Substitutions in a nanobody designed against a bacterial SirA family protein

The nanobody (VHH) covered a largely nonpolar helical face of its target, a bacterial SirA family protein, and reached the edge of a neighbouring strand. Computation, rather than experiment, supplied every structure and every effect on binding described here.

Target: MSKPKIIGPEQSWGARLERKWRSIPVARASAPRKVIDARGTFCPGPLMELIAAMKIAEVGDEIEVLSSDRGSASDIPEWIRKVGHELMSTSEQEGVWHVVVRKAK

Starting nanobody: QVQLQESGGGLVAAGGSLRLSCAASGNTSNIYIMGWYRQAPGKERELVASIVDDEFASYADSVKGRFTISRDNAKNTVYLAMASLKPEDTAVYYCAAREVKWPGGYWPGNGGFDYWGQGTQVTVSS

Co-folded model of the target and the binder:
Amino acid sequence: MSKPKIIGPEQSWGARLERKWRSIPVARASAPRKVIDARGTFCPGPLMELIAAMKIAEVGDEIEVLSSDRGSASDIPEWIRKVGHELMSTSEQEGVWHVVVRKAK
Amino acid sequence: QVQLQESGGGLVAAGGSLRLSCAASGNTSNIYIMGWYRQAPGKERELVASIVDDEFASYADSVKGRFTISRDNAKNTVYLAMASLKPEDTAVYYCAAREVKWPGGYWPGNGGFDYWGQGTQVTVSS
Repeated sequence: MSKPKIIGPEQSWGARLERKWRSIPVARASAPRKVIDARGTFCPGPLMELIAAMKIAEVGDEIEVLSSDRGSASDIPEWIRKVGHELMSTSEQEGVWHVVVRKAK
Repeated sequence: QVQLQESGGGLVAAGGSLRLSCAASGNTSNIYIMGWYRQAPGKERELVASIVDDEFASYADSVKGRFTISRDNAKNTVYLAMASLKPEDTAVYYCAAREVKWPGGYWPGNGGFDYWGQGTQVTVSS
């Protein structure tokens, strides 16, 4: 049976394709992000964990730091800029800061 | 396994100085975070100072300006230089170390440190 290329039932087919690709896990798009769960650590624990992890990380690794410490949202980006790594994102969800960085060197 | 051995404790008069040492032995290749805790009689153990590699140090407010943590990576040894000692600094001092590894950055339930020394007594007389 040939693949459908139908425009006519595109609402049904398109919705099925959209549900199909939306429900399919994004596999192998990138290496798995490494995570540092530093929630509940003593301040400035999250930054210290990141600095230590950078000693064993490879260039190009993406590292996500989870922190309950609001200070992490400023301290980590400042350190990243100072050293010359890449800040990918900073976000907060229900009191947890998510800071994603990439080892540049 | 990693073993930590503290030394340098003792009796000292108020206003005096001591330098504690903690030598790490065993498989230390992924030991990048080390610290000093203390526990006074009848009190909970508290973090005094910590260091990442030989680059980044952090201190409890009660010891800022008086204590200095440092690390000699070639000797796998961390130091705590204590100056202007007060009777309130009297405690058993413990060295602690954390192994950094993947996956997931699992956080141990023991306050984040995997290895502990046996402790060295510091007594500051008034």

Numbering is sequential along each chain, not by an antibody scheme. Each variant was built on and compared with the best design so far, the current lead.

1. With Y106->R + W107->I + P108->D, the modelled complex seemed more tightly bound. In CDR3, R106 replaced an idle tyrosine, forming a salt bridge with target E49, touching T41 and making a backbone hydrogen bond to D37. I107 rested against target D37, while D108 made no steady contact. Binder G104 gained backbone bonds to target V35 and D37. The three substitutions, whose contributions could not be separated, entered the current lead.

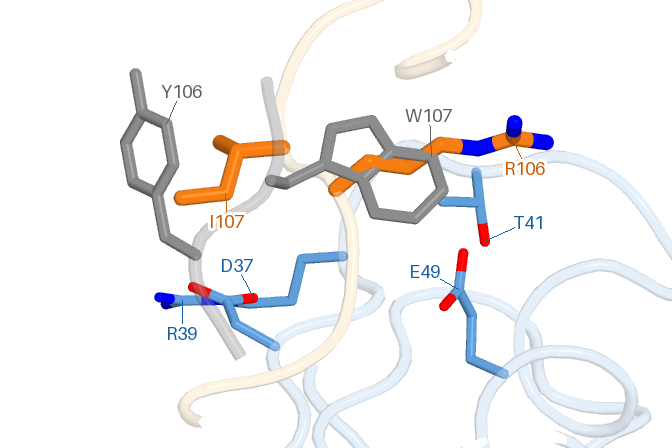
W107->I and Y106->R near target D37, R39, T41 and E49, with old side chains gray, new ones orange and target residues blue. Only one of the repeated predictions is pictured each time, with dashes for its possible hydrogen bonds; the text follows the consensus of the predictions, so the two can differ.

2. The complex bearing S58->N + R98->H + G105->A was predicted to be far looser than with the current lead. Binder H98 offered target E49 only a hydrogen bond in place of a salt bridge, and N58 lost the serine's contact with target P44. The pose shifted, A105 merely grazed target D37, and two backbone bonds to that residue disappeared.

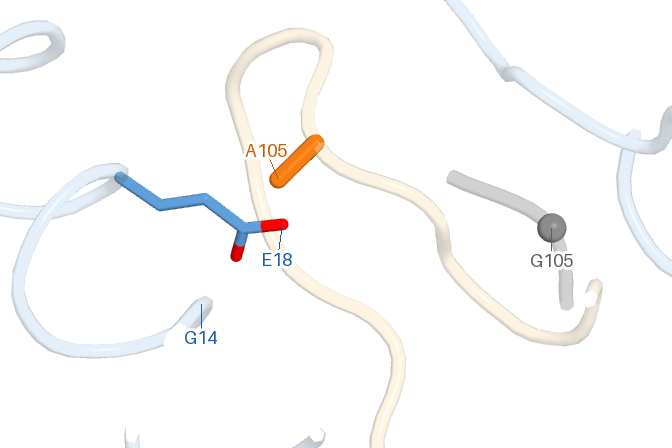
G105->A with target G14 and E18.

3. Relative to the current lead, G105->N + R106->T made the nanobody a roughly equivalent binder in the prediction. T106 gave up the arginine's bonds to target D37 and E49 and lay against V35. In a shifted pose, binder N105 and I107 formed backbone bonds to target V35, perhaps offsetting the loss. Neither substitution was kept.

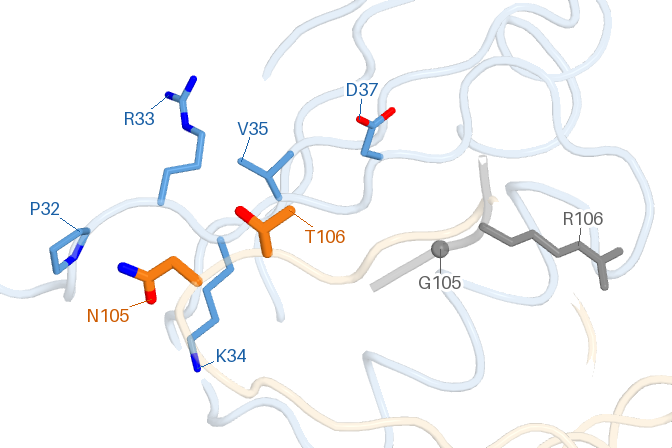
R106->T and G105->N beside target residues P32 to V35 and D37.

4. When Y32->I was introduced, the computed verdict for binding was impairment. This CDR1 tyrosine had lain against target K55 and I56; isoleucine touched A52 and K55 instead. The shorter, branched side chain probably covered this part of the helix less well than a ring.

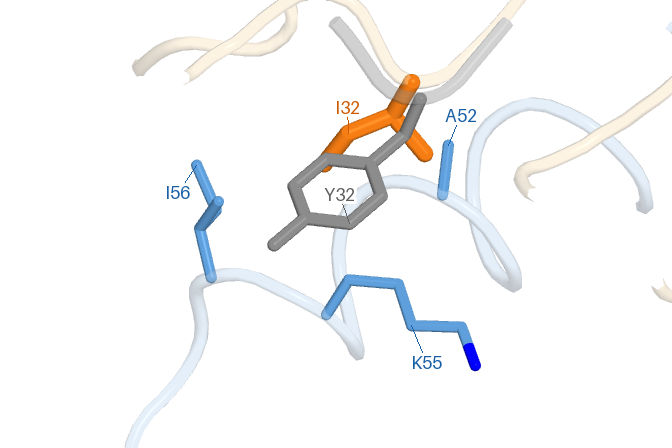
Y32->I facing target A52, K55 and I56.

5. The predicted effect of F56->L on binding was positive. In CDR2, leucine touched the same nonpolar patch as phenylalanine, target P44, L47, M48 and I51, while binder E55 gained a hydrogen bond to target W79. The smaller side chain may have let its neighbour settle differently. L56 joined the current lead.

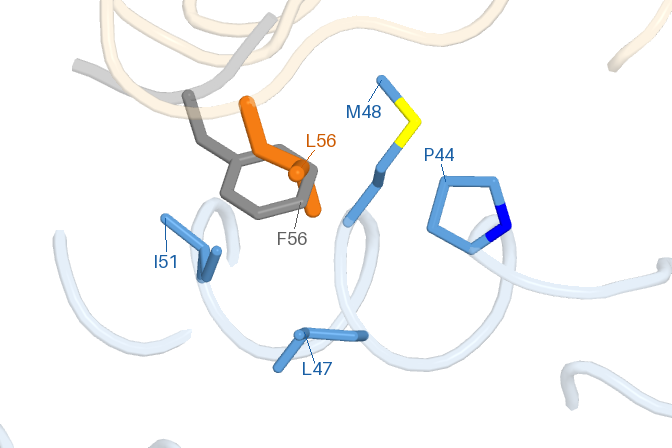
F56->L against target P44, L47, M48 and I51.

6. With S29->F, the complex seemed tighter in the model. Neither residue at this CDR1 position made steady contact, so any benefit was presumably indirect. The pose shifted: binder Y32 reached target A52, and backbone bonds from G105 and I107 to target V35 replaced those made by G104. F29 was carried forward.

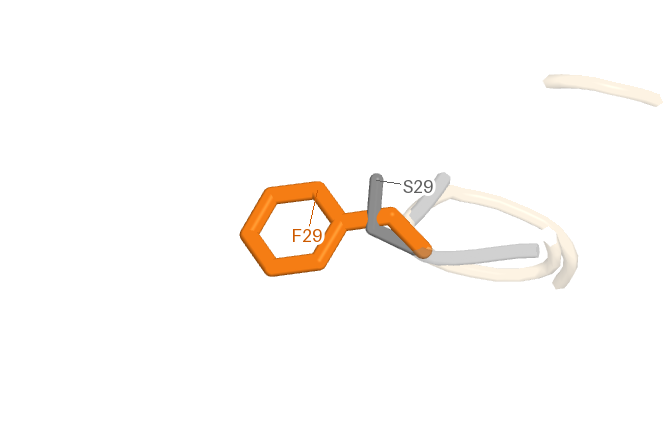
S29->F, with no target residue close enough to be drawn.

7. The complex bearing Y32->D was expected to be much looser than with the current lead. Aspartate still touched target A52 and K55, so the contacts alone did not explain the drop. It formed no salt bridge with the lysine, and partly burying a charge where a ring had been was probably costly.

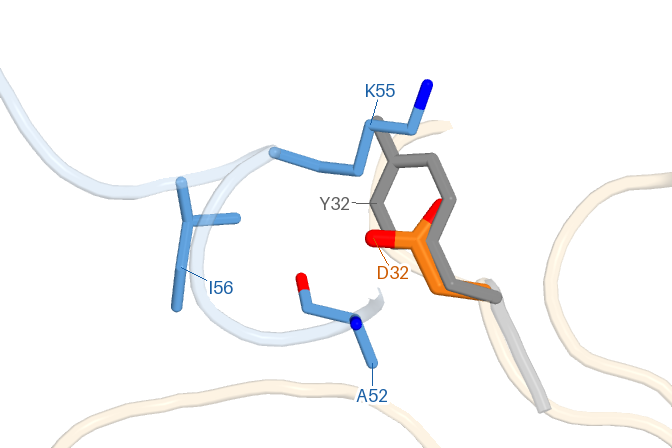
Y32->D facing target A52, K55 and I56.

8. Relative to the current lead, L56->F + G105->N + R106->T made the nanobody a poorer predicted binder. The pose shifted, F56 missed target P44, and binder E55 lost its bond to target W79. N105 kept the backbone bond to target V35. T106 escaped the arginine's proximity to like-charged target R39 but forfeited the salt bridge it had by then formed with D37.

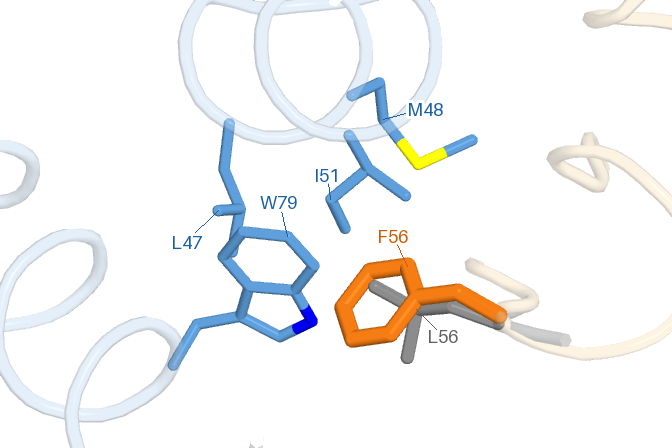
L56->F among target L47, M48, I51 and W79.

9. When L56->F was introduced alone, the computed verdict was impairment. The ring touched the same four target residues as leucine, but the bond between binder E55 and target W79 vanished. This mirrored variant 5 and supported a preference for leucine in this background.

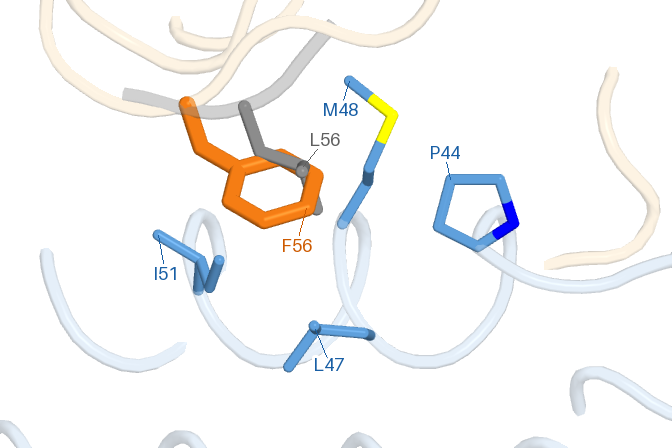
L56->F against target P44, L47, M48 and I51.

10. The predicted effect of L56->F + P103->D was positive. F56 again covered its patch, and the bond to target W79 was again lost. Since only P103->D distinguished this variant from the previous one, the gain belonged to that substitution. Neither residue at CDR3 position 103 steadily touched the target, so removing proline may have eased the loop's conformation. Both substitutions entered the current lead.

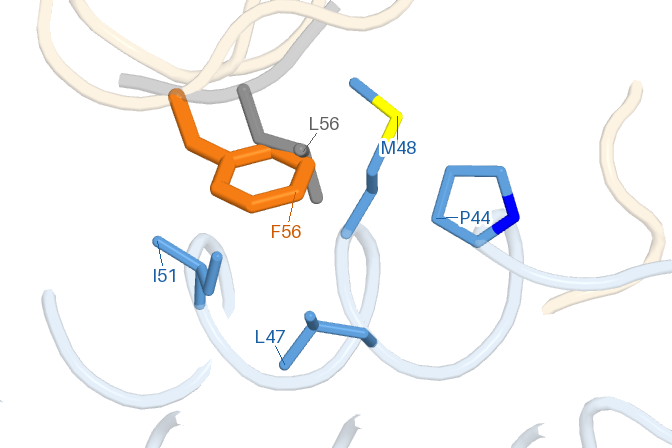
L56->F beside target P44, L47, M48 and I51.

11. With E55->Y + I107->T + D108->S, the modelled complex seemed more loosely bound. Uncharged Y55 could not keep the salt bridge to target K55. The smaller, polar T107 lost contact with target A53 and a backbone bond to D37, as did binder G109 with its own D37 bond. S108 made no steady contact.

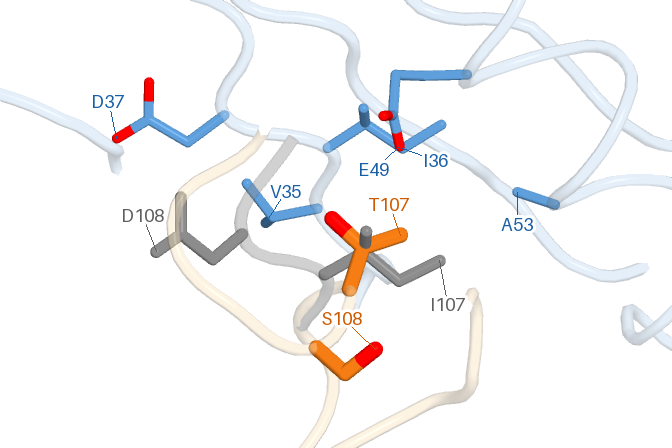
I107->T and D108->S near target V35, I36, D37, E49 and A53.

12. The complex bearing F56->G + R98->I + I107->S was predicted to be far looser than with the current lead. No reliable pose emerged, so new contacts could not be read. The substitutions had removed two nonpolar anchors and the charge that paired with target E49, plausibly too much to lose at once.

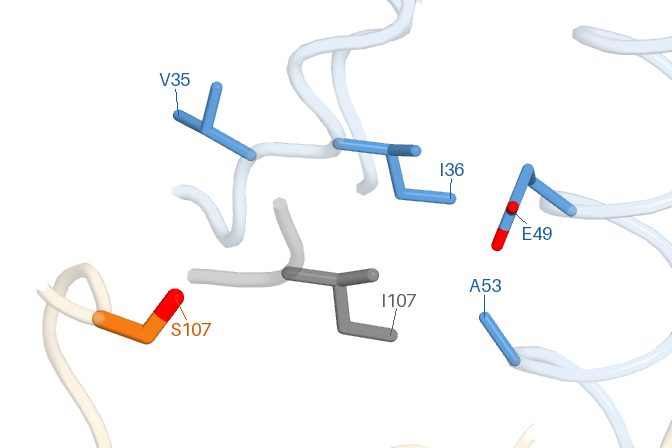
I107->S, laid onto the earlier pose, with target V35, I36, E49 and A53.

13. Relative to the current lead, I33->Y + S50->V + G105->Q made the nanobody a poorer binder in the prediction. Y33 and V50 both met target M48, and Q105 reached target K34 and the backbone of P32. However, binder positions 32 and 33 both lost target A52, and Y32 also left target I56. The added contacts apparently did not compensate for a looser CDR1.

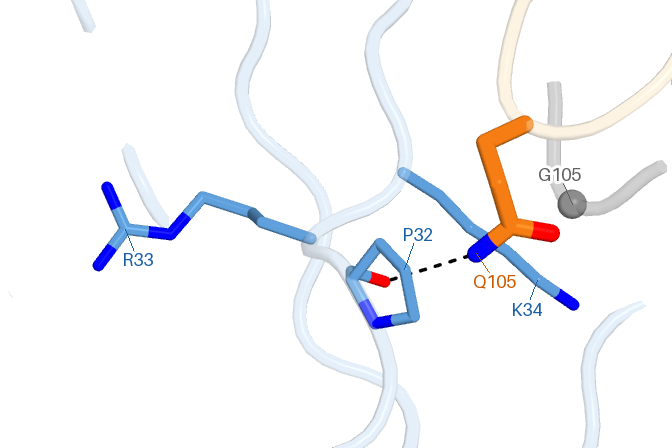
G105->Q beside target P32, R33 and K34.

14. When W102->Y was introduced, the computed verdict was severe impairment. This CDR3 tryptophan had sat between strand and helix, touching target K34, I36, A53, I56 and I63 and hydrogen bonding to the I56 backbone. Tyrosine kept only the contacts with target K34 and I56, suggesting that a single ring could not fill the pocket.

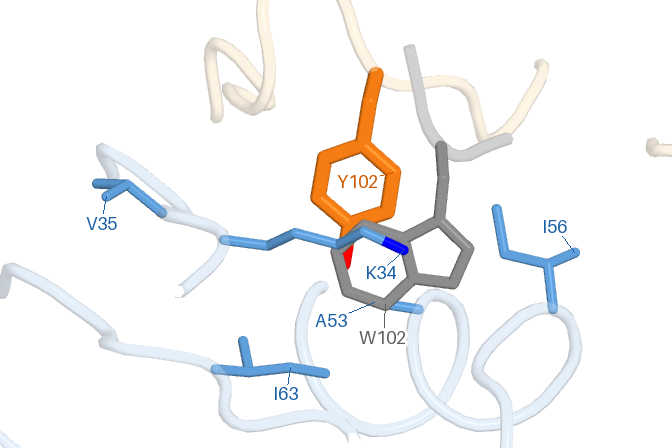
W102->Y among target K34, V35, A53, I56 and I63.

15. The predicted effect of I107->L was negative. Leucine preserved the backbone bonds to target V35 and D37 and the contact with I36, but no longer reached A53. Binder Y32 also lost target A52. Because the two side chains are isomers, shape probably mattered here as well as hydrophobicity.

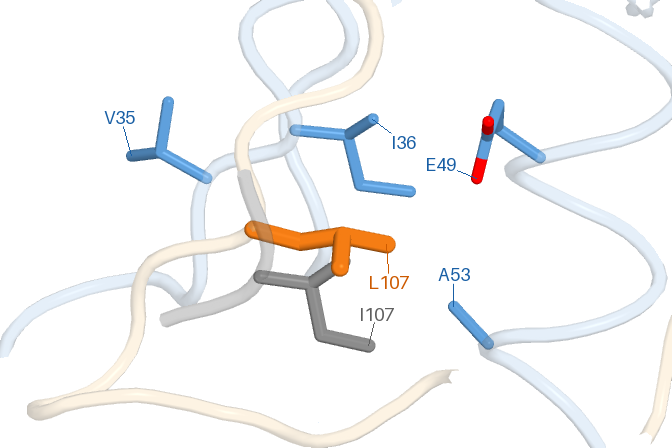
I107->L near target V35, I36, E49 and A53.

16. With W102->L + G109->R, the modelled complex seemed much more loosely bound. Like tyrosine, L102 touched only target K34 and I56. R109 lost the glycine's backbone bond to target D37 and only brushed the nearby surface. Either change could have weakened the hold of CDR3.

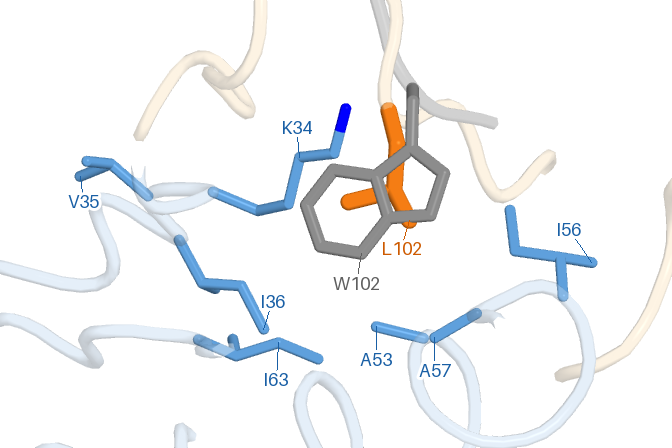
W102->L among target K34, I36, A53, I56 and I63.

17. The complex bearing I51->H + S58->V was expected to be far looser than with the current lead. Binder I51 had only grazed target M48, H51 made no steady contact, and V58 still touched target P44. These contacts explained little, but the nanobody adopted a different pose, possibly because CDR2 was disturbed.

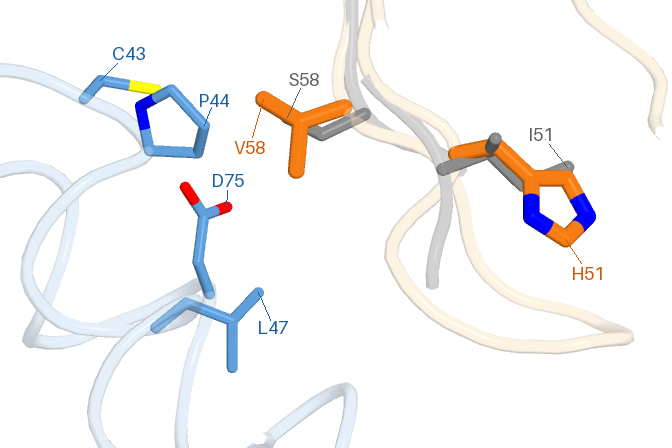
S58->V and I51->H with target C43, P44, L47 and D75.

18. Relative to the current lead, I33->T + W102->S made the nanobody a poorer predicted binder. S102 lost all the tryptophan's contacts, and T33 only skimmed target M48 and A52. Binder V100 and N110 gained contacts, although it remained unclear why the penalty was milder than with tyrosine at 102.

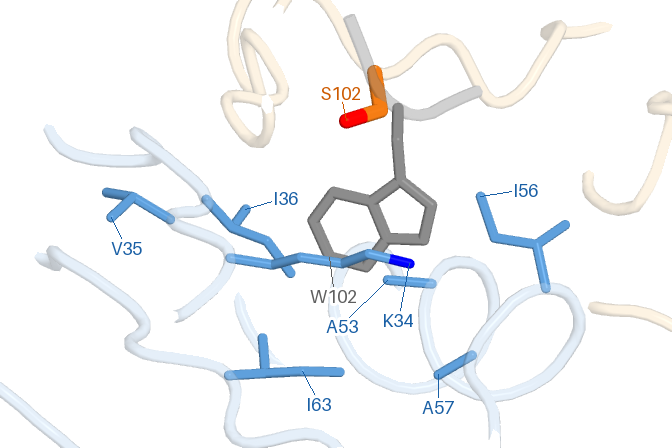
W102->S near target K34, I36, A53, I56 and I63.

The best design was variant 10, carrying S29->F + P103->D + Y106->R + W107->I + P108->D, with position 56 back at phenylalanine. Its interface was modelled with confidence, and its predicted binding was far better than that of the starting nanobody.

Final nanobody: QVQLQESGGGLVAAGGSLRLSCAASGNTFNIYIMGWYRQAPGKERELVASIVDDEFASYADSVKGRFTISRDNAKNTVYLAMASLKPEDTAVYYCAAREVKWDGGRIDGNGGFDYWGQGTQVTVSS

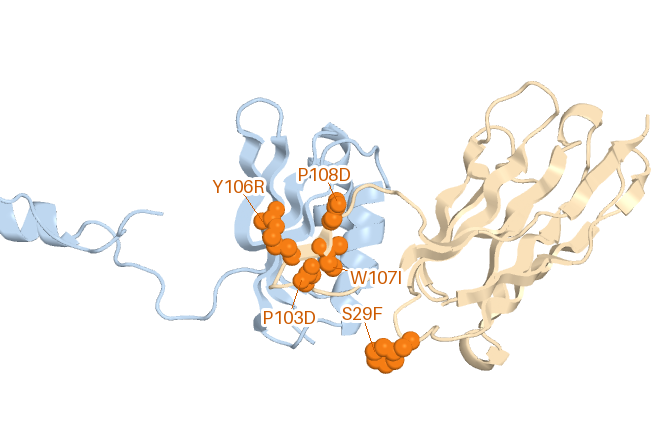
The final complex, with the target pale blue, the binder pale orange and side chains differing from the start as orange spheres.

Against this target, the predictions favored nonpolar side chains of the right shape: tryptophan at binder position 102 between strand and helix, isoleucine at 107 against target I36 and A53, and tyrosine at 32 over target A52, K55 and I56. Position 56 suited leucine or phenylalanine, with leucine preferred in direct comparisons. Away from the contacts, F29 and D103 were also favored.

The best model paired binder R98 with target E49, binder D53 and E55 with target K55, and binder R106 with target D37, although none of these pairs was tested alone. The backbone of binder G105, I107 and G109 bonded to target V35 and D37 along the strand edge. The predictions argued against shrinking W102, replacing the ring at 32, especially with aspartate, reshaping I107, or removing several anchors together.